# Shaping an antibody Fv against a bacterial DUF433 protein

The target is a bacterial DUF433 domain-containing protein: MIESRTLEGLISKDPQIHNGRPTIAGTGNTVRAIAIMYKQGLTPEEITVELPLSLAQVYAALTYYHLNTDEIEADIRRDSEAELKEKYGRSING

The starting antibody Fv, numbered sequentially along each chain, is: VH: QVQLVQSGAEVKKPGASVKVSCKAFGYTDTAQPIHWVRQAPGQGLEWVGWILLAQGDRNYAQKFQGRVTMTRDTSISTAYMELSRLRSDDTAVYYCARVISSNPSRLIWGQGTMVTVSS VL: DIQMTQSPSSVSASVGDRVTIACRASESINIKLNWYQQRPGKAPQLLIYAASSLASGVPSRFSGSGSGTDFTLTINSLQPEDFATYYCQQAANGRITFGGGTKLEIK

Predicted complex (target, then binder):
């Protein structure tokens, strides 16, 4: 008898890991990092080489990204805005 | 050709922090991770973590969680690794490395930075 | 995590000798196994990738074999420059893992 694997549990959120950002479970690799690599033109196969991961792990991260694009993109924008303020000499980090 | 050039050797006391830099020359695809690996004298290689130059995304080996911070400055294509609360067993050569995603998969290494922690 | 076990941890040999170094993975990594040479004071350099393919500029006296869990590096007719430490490295599972190394010393 062969048990089917499910998609449940492939992506996790833990407040103590990357401030609760979605990660590939057990690896600490964030969905956000996978999405950034993908958006820059890396294929899922190339991402498995850059951050040695399975295709299942990469596709789970990209699936989460596409289901939650606003969440992930807002996180990316927040960091970009903070970096611009730091560059112009206005510290906002408390 | 990609080259990785690291900052010079450092001598630190226990309890201090050290920040090592790694400047990437040549092609600077910021979506490709910069890995950090260390090697204590007479010991094997130990992975510390990676950082993306693009947005600063990073991941640390469990052993270093809470003591290592990786940052970057995209304007000068430089990654940084800072290790805090140094102990004598943190004495090692610290390498940055980049994975080449073209076949074959391999690492390109910086020249290494010796960090010595002694009282 | 995939554990990488190298044996022996050190070996003494003479110029002209044949040496074989073993690397075992705790689970199958197919052929996603690299070998590195590290001379004292230098960064590791790639020797073999994909278990058996020689990196550019590596002499033909080096060869690699194996797949799955058991891999070997063979050096035929050792030269003085071959006395170094050798590491295997897996690239199969979302983390980079090195073997413990094999130090090859002149007898």
């Amino acid at each position: 008898m062969i048990e089917s694997r499910t998609l449940e549990g492939l992506i996790s959120k833990d407040p103590q890991i990357h401030n609760g950002r979605p990660t590939i479970a057990g690896t600490g690799n964030t969905v956000r990092a996978i999405a950034i690599m993908y958006k820059q033109g890396l294929t899922p196969e190339e991402i498995t080489v850059e951050l040695p991961l399975s295709l299942a792990q990469v596709y789970a991260a990209l699936t989460y990204y596409h289901l939650n694009t606003d969440e992930i993109e807002a996180d990316i924008r927040r960091d970009s805005e903070a970096e611009l303020k730091e560059k112009y000499g206005r510290s906002i980090n408390g | 050709q990609v080259q990785l050039v690291q900052s010079g050797a450092e001598v630190k006391k226990p309890g201090a922090s050290v920040k090592v830099s790694c400047k990437a020359f040549g092609y600077t695809d910021t979506a490709q991770p910069i890995h950090w690996v260390r090697q204590a004298p007479g010991q094997g290689l130990e992975w510390v973590g990676w950082i993306l130059l693009a947005q600063g995304d990073r991941n640390y080996a469990q052993k270093f969680q809470g003591r290592v911070t990786m940052t970057r400055d995209t304007s000068i294509s430089t990654a940084y690794m800072e290790l805090s609360r140094l102990r004598s067993d943190d004495t090692a050569v610290y390498y940055c490395a980049r994975v080449i995603s073209s076949n074959p998969s391999r690492l390109i290494w910086g020249q290494g930075t010796m960090v010595t922690v002694s009282s | 995590d995939i554990q990488m076990t190298q044996s022996p941890s050190s070996v003494s040999a003479s110029v002209g000798d044949r040496v074989t170094i073993a690397c075992r993975a705790s689970e199958s990594i197919n052929i996603k196994l690299n070998w590195y040479q590290q001379r004292p004071g230098k960064a590791p350099q790639l020797l073999i990738y994909a278990a058996s393919s020689l990196a550019s500029g590596v002499p033909s006296r080096f060869s690699g074999s194996g797949s799955g869990t058991d891999f070997t590096l063979t050096i035929n007719s050792l030269q003085p420059e071959d006395f170094a430490t050798y590491y295997c490295q897996q690239a199969a599972n979302g983390r980079i893992t090195f073997g413990g190394g094999t130090k090859l010393e002149i007898k």

All structures and binding outcomes here come from a prediction model; none has been measured.

## The first heavy-chain loop

What happens if heavy-chain Gln32→Arg puts a positive charge in CDR-H1? The candidate is predicted to bind far better, and it becomes the working design. Glutamine rests against the target's Glu50 and hydrogen bonds to it. Arginine still lies against Glu50, but forms salt bridges with both Glu46 and Glu50 and also touches the target's Leu42.

A long, positive side chain seems well suited to this acidic patch, offering its charged tip to the carboxylates and its hydrocarbon stem for packing. Elsewhere, heavy-chain His35 gains a hydrogen bond to the target's Glu50 backbone, and light-chain Ile96 settles against the target's Pro52.

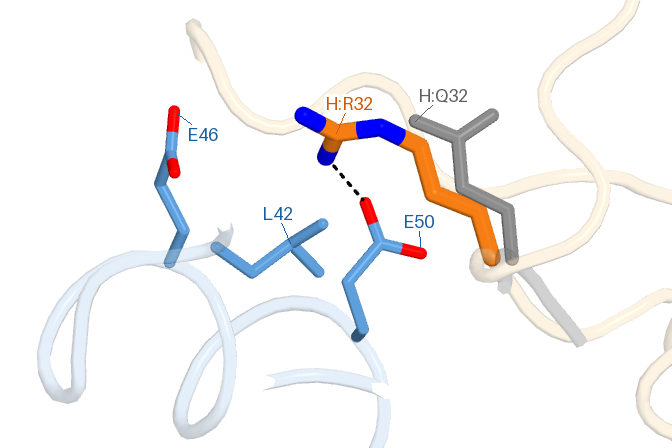
Heavy-chain Gln32→Arg, with the old side chain in gray, the new one in orange, and target Leu42, Glu46 and Glu50 in blue. These views use one predicted model apiece and draw its polar contacts as dashes; only those that persist from model to model count as bonds in the text.

## Around the target's Val49 to Pro52

How does the design take heavy-chain Pro104→Leu in CDR-H3 together with light-chain Gly94→Asp in CDR-L3? It is predicted to bind far worse, and neither substitution is kept. In the working design, Pro104 only grazes the target's Val49, while Gly94 shares a backbone-to-backbone hydrogen bond with the target's Pro52. The candidate cannot be placed reliably on the target, so there are no new contacts to read. Aspartate may disturb the close approach of the two backbones, but the leucine could also be responsible.

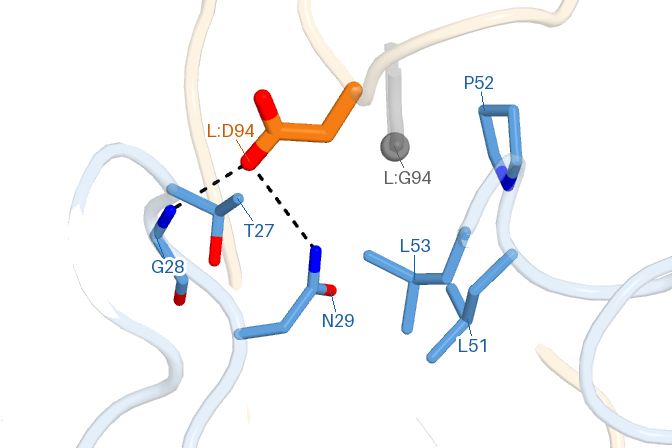
Light-chain Gly94→Asp among target Thr27, Asn29, Leu51, Pro52 and Leu53.

What about heavy-chain His35→Tyr, at the end of CDR-H1, paired with heavy-chain Pro104→Asn? Predicted binding is far worse, so the working design stands. Tyrosine makes a hydrogen bond to the target's Glu50 backbone just as histidine does, and asparagine, like proline, only brushes Val49. The backbone of heavy-chain Arg58 even gains a hydrogen bond to the target's His18. These contacts do not explain the loss.

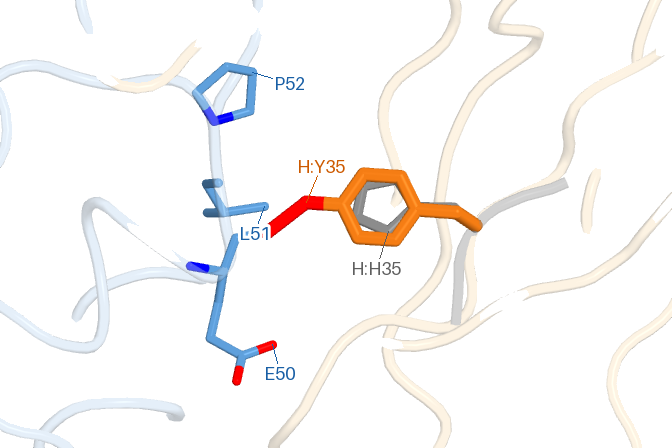
Heavy-chain His35→Tyr beside target Glu50, Leu51 and Pro52.

Suppose two small residues grow, through heavy-chain Ala54→Tyr in CDR-H2 and light-chain Gly94→Asn: what follows? This candidate is predicted to bind far worse and is set aside. Ala54 starts with only a glancing contact to the target's Ile36, and Gly94 with its backbone bond to Pro52. After the substitutions, no dependable arrangement of the complex emerges. Either larger side chain might crowd its surroundings, and this pair alone cannot tell us which matters.

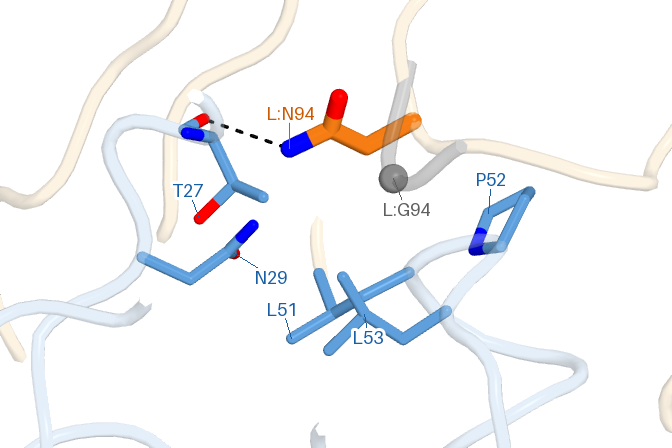
Light-chain Gly94→Asn with target Thr27, Asn29, Leu51, Pro52 and Leu53.

## The tip of CDR-H2

What comes of trimming two heavy-chain side chains, with Ile34→Val in CDR-H1 and Gln55→Gly in CDR-H2? The result is predicted to bind worse, and the pair is not carried forward. Position 34 has no consistent contact with the target as either residue. Gln55 leans on the target's Ile36 and hydrogen bonds to Ser80, whereas glycine gives up both and bonds through its backbone to the target's Arg32. Heavy-chain Asp57 also gains a hydrogen bond to the target's Thr30. The exchange may be a poor one in this setting, or the smaller valine may support CDR-H1 less well.

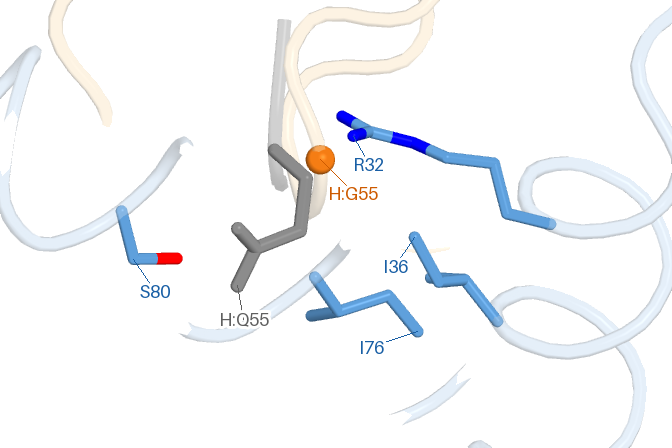
Heavy-chain Gln55→Gly near target Arg32, Ile36, Ile76 and Ser80.

And if heavy-chain Gln55→Leu comes with light-chain Gly94→Glu? The prediction is for far worse binding, which leaves the working design as it is. The model finds no convincing way to seat this Fv on the target. Leucine's side chain cannot replace glutamine's hydrogen bond to the target's Ser80, and glutamate adds bulk and charge where the light-chain backbone meets Pro52. Either could contribute, although position 94 has now changed in every candidate that could not be placed.

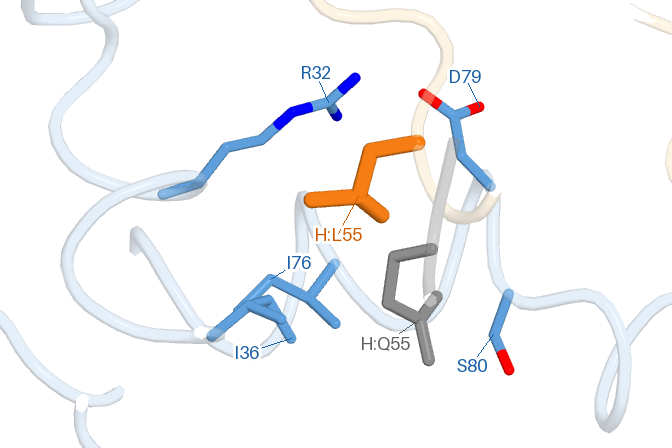
Heavy-chain Gln55→Leu with target Arg32, Ile36, Ile76, Asp79 and Ser80.

## CDR-H1 and CDR-L3 along the target's Glu50 to Leu53

How does CDR-H1 respond to heavy-chain Pro33→Asn plus His35→Tyr? The candidate is predicted to bind far worse and is dropped. Pro33 nestles against the target's Met37, Glu50 and Leu51, while His35 bonds to the Glu50 backbone. With both replaced, the modelled complex is too uncertain to interpret. A polar asparagine is plausibly a poor match for methionine and leucine, but Tyr35 has also appeared in another unfavorable pair, so the blame cannot be assigned.

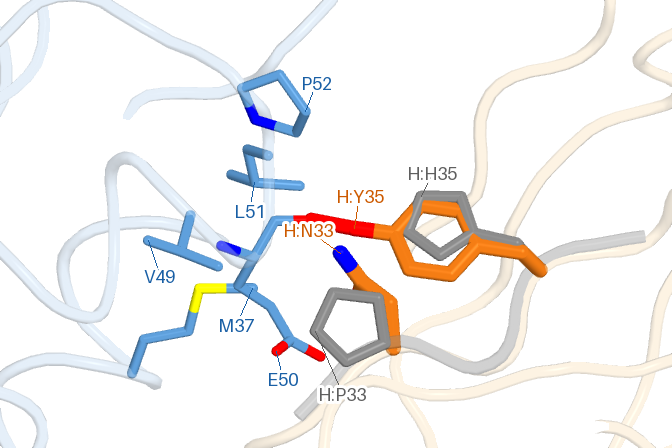
Heavy-chain Pro33→Asn and His35→Tyr facing target Met37, Val49, Glu50, Leu51 and Pro52.

What does light-chain Gly94→Pro do on its own? It is predicted to bind worse, so glycine stays. Proline lies against the target's Pro52 and Leu53, but the backbone hydrogen bond to Pro52 disappears. Across the interface, heavy-chain Ser101 gains a hydrogen bond to the target's Glu50, and heavy-chain Leu52 loses touch with the target's Ala33. Proline has no backbone NH and restricts the shape of a loop, and its added packing apparently does not repay what is lost.

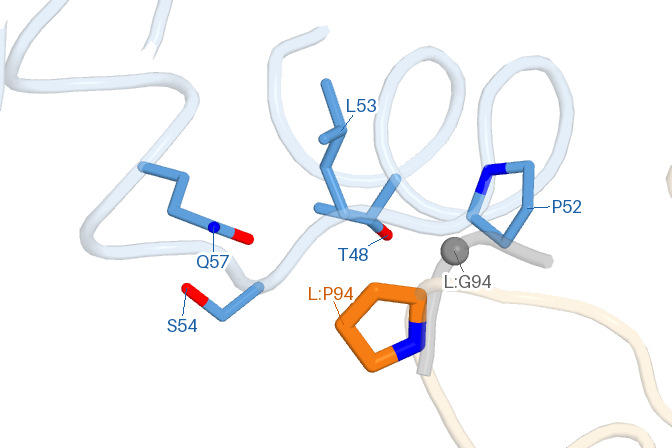
Light-chain Gly94→Pro near target Thr48, Pro52, Leu53 and Gln57, with the previous binder laid onto the new pose.

What would another arginine in CDR-H1 do, through heavy-chain Pro33→Arg alone? This candidate is predicted to bind far worse, and proline is retained. No trustworthy pose remains to compare with proline's fit against the target's Met37, Glu50 and Leu51. Here the loss belongs to a single substitution. Although Glu50 is close, the likely lesson is that position 33 occupies a snug, largely nonpolar spot, unsuited to the long, charged side chain that serves well one residue earlier.

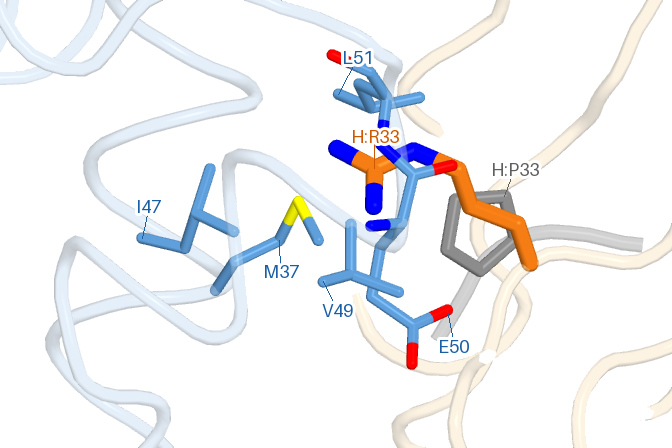
Heavy-chain Pro33→Arg laid onto the earlier design's pose, with target Met37, Ile47, Val49, Glu50 and Leu51.

## The target's Thr27 to Ala33 and its neighbors

What is the effect of heavy-chain Asp57→Asn and Asn59→Leu, both in CDR-H2? Binding is predicted to be far worse, and both are discarded. Asp57 forms a salt bridge with the target's Arg32 and touches Ala33. Asn59 lies over the target's Gly28, hydrogen bonding to Asn29 and to the backbone of Thr27. The candidate has no reliable placement, but one substitution removes the charge needed for the salt bridge and the other removes a hydrogen-bonding amide. This polar stretch probably needs polar partners, though the two effects are not separated.

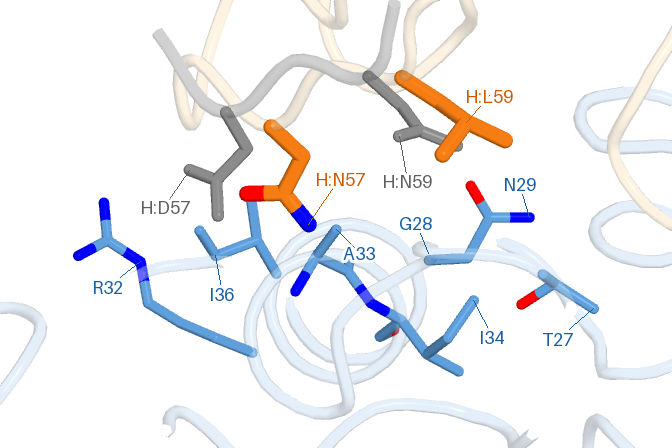
Heavy-chain Asp57→Asn and Asn59→Leu laid onto the earlier design's pose, beside target Thr27, Gly28, Asn29, Arg32 and Ala33.

How does light-chain Gly94→Asn fare with no accompanying substitution? It is predicted to bind far worse and is not adopted. Where glycine bonds to the backbone of the target's Pro52, asparagine alone is enough to leave the complex unresolved. The earlier pairing therefore says little about heavy-chain Ala54→Tyr. Taken with the proline result, this suggests that glycine's small size and backbone freedom let CDR-L3 meet the target in a way its replacements do not reproduce.

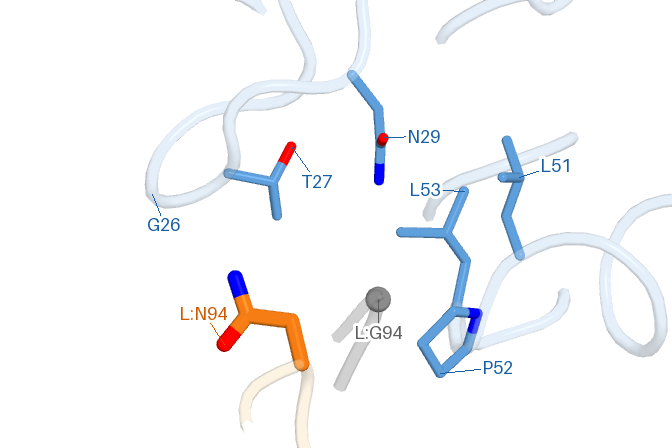
Light-chain Gly94→Asn amid target Gly26, Thr27, Asn29, Leu51, Pro52 and Leu53.

What if heavy-chain Pro33→Trp and Asn59→Ile add hydrophobic surface to two loops? The pair is predicted to bind far worse, and the working design is unchanged. The model cannot settle on a complex, so we have only the old contacts to reason from. Tryptophan may be too large for proline's place against the target's Met37 and Leu51, and isoleucine cannot make the side-chain hydrogen bonds to Thr27 and Asn29. Either could account for the result.

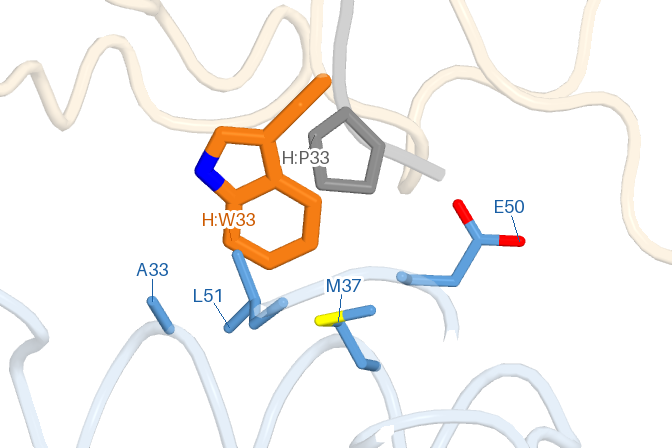
Heavy-chain Pro33→Trp next to target Ala33, Met37, Glu50 and Leu51.

## Along CDR-H2 and CDR-L3

What happens when two arginines give way to small polar residues, with heavy-chain Arg58→Ser in CDR-H2 and light-chain Arg95→Thr in CDR-L3? The candidate is predicted to bind far better, and both substitutions enter the working design. Arg58 only skims the target's His18, whereas Ser58 hydrogen bonds to it through the backbone. Arg95 has marginal contact with the target's Gly26, Thr27 and Pro52, and Thr95 keeps just a light touch on Pro52.

Other heavy-chain contacts shift too. Trp50 gains packing against the target's Asn29, and Gln55 now meets the target's Arg32 and bonds to its Ile76 backbone. Meanwhile, heavy-chain Arg32 leaves the target's Leu42, and Asn59 loses its contacts with Gly28 and Asn29. Removing long, charged side chains that have no salt bridge to the target may let the loops seat more comfortably, but the credit belongs to the pair.

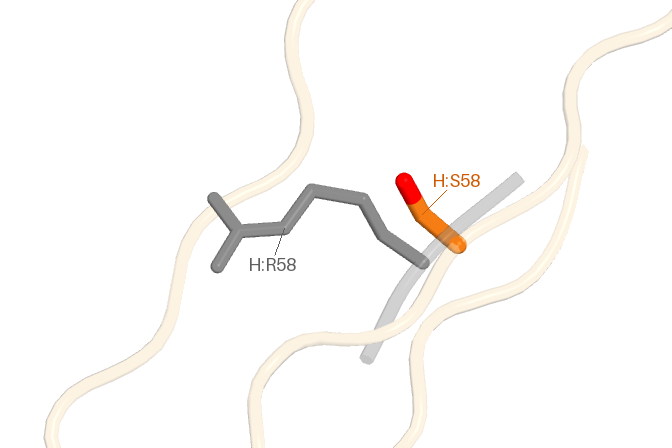
Heavy-chain Arg58→Ser, with no target residue close enough to be drawn.

On this background, what do you expect from heavy-chain Gln55→Gly combined with light-chain Ala91→Ser in CDR-L3? This version is predicted to bind better and takes over as the working design. Gln55 lies against the target's Arg32, Ile36 and Ile76 and bonds to the Ile76 backbone. Glycine exchanges all that for a backbone hydrogen bond to the target's Arg32. Light-chain Ser91 rests on the target's Pro52 as alanine does. In the heavy-chain framework, Thr74 gains a hydrogen bond to the target's Glu83, while Asp73 comes near that same negative charge, a possible cost.

Recall that Gln55→Gly is predicted to bind worse when paired with heavy-chain Ile34→Val. Both the partner substitution and the background differ here, so neither comparison tells us what glycine does alone.

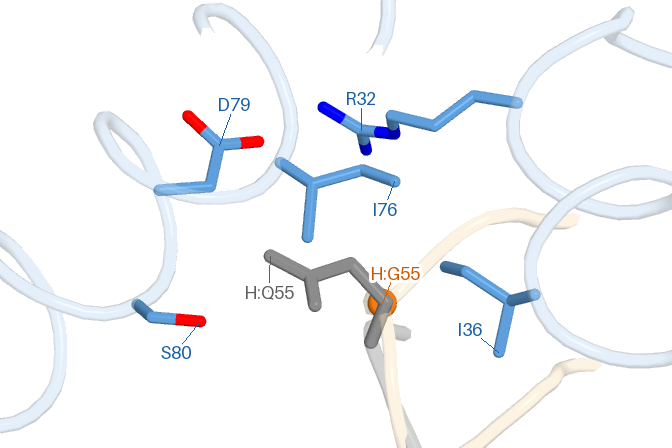
Heavy-chain Gln55→Gly alongside target Arg32, Ile36, Ile76, Asp79 and Ser80.

What if heavy-chain Gly55→Asp and Asp57→Trp move the negative charge along CDR-H2 and put a large ring in its old place? Predicted binding is far worse, and neither substitution is kept. Asp55 takes over the salt bridge to the target's Arg32 and touches Ile36. Trp57 spreads across the target's His18, Arg21, Thr30 and Arg32, giving up aspartate's salt bridge, its hydrogen bond to Thr30 and its contact with Ala33. Light-chain Asn93 gains a hydrogen bond to the target's Gln57.

However, heavy-chain Trp50 parts from the target's Ala33, and heavy-chain Ser58 and Asn59 lose their bonds to His18 and Thr27, respectively. Broader packing and a relocated salt bridge seem unable to replace this fitted polar network.

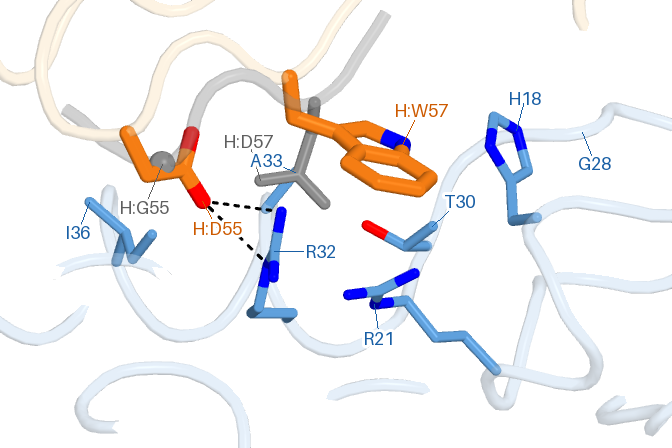
Heavy-chain Gly55→Asp and Asp57→Trp with target His18, Arg21, Thr30, Arg32 and Ile36.

## The whole interface

The best design overall carries heavy-chain Gln32→Arg, Gln55→Gly and Arg58→Ser with light-chain Ala91→Ser and Arg95→Thr, and it is predicted to bind far better than the start.

Its sequence is: VH: QVQLVQSGAEVKKPGASVKVSCKAFGYTDTARPIHWVRQAPGQGLEWVGWILLAGGDSNYAQKFQGRVTMTRDTSISTAYMELSRLRSDDTAVYYCARVISSNPSRLIWGQGTMVTVSS VL: DIQMTQSPSSVSASVGDRVTIACRASESINIKLNWYQQRPGKAPQLLIYAASSLASGVPSRFSGSGSGTDFTLTINSLQPEDFATYYCQQSANGTITFGGGTKLEIK

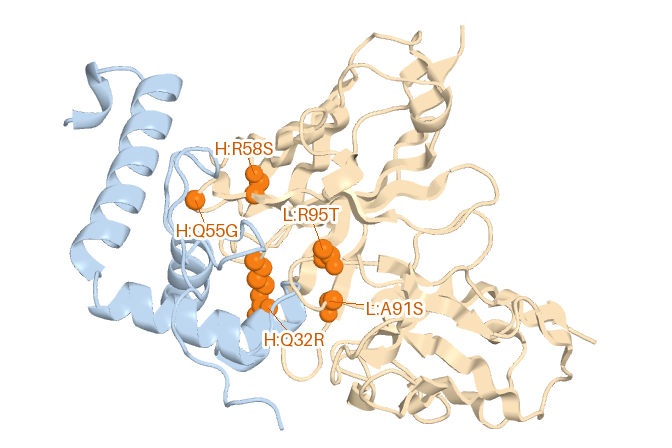
The final complex, with the target in pale blue, the binder in pale orange, and side chains that differ from the start as orange spheres.

So what does this target want from a binder? Around its Glu50, the predictions favor a long positive side chain at heavy-chain position 32, where arginine ends up with a salt bridge to Glu50 and packing against Leu42. Next door they favor compact Pro33 against the target's Met37 and Leu51. At the target's Pro52 they favor light-chain Gly94 and its backbone hydrogen bond. Single substitutions support each of these preferences.

The evidence elsewhere is less direct. In the heavy chain, the predictions favor keeping His35 at the target's Glu50 backbone, acidic Asp57 at its Arg32 and Thr30, and polar Asn59 at its Thr27. Heavy-chain Trp50 and Leu52 and light-chain Ile96 supply nonpolar packing, though no candidate varies them. Small residues at heavy-chain 55 and 58 and light-chain 91 and 95 are favored in the combinations that were kept.

The predictions argue against replacing light-chain Gly94 or heavy-chain Pro33, and against trading the polar contacts of CDR-H2 for hydrophobic bulk. They favor positive charge where it has both room and an acidic partner.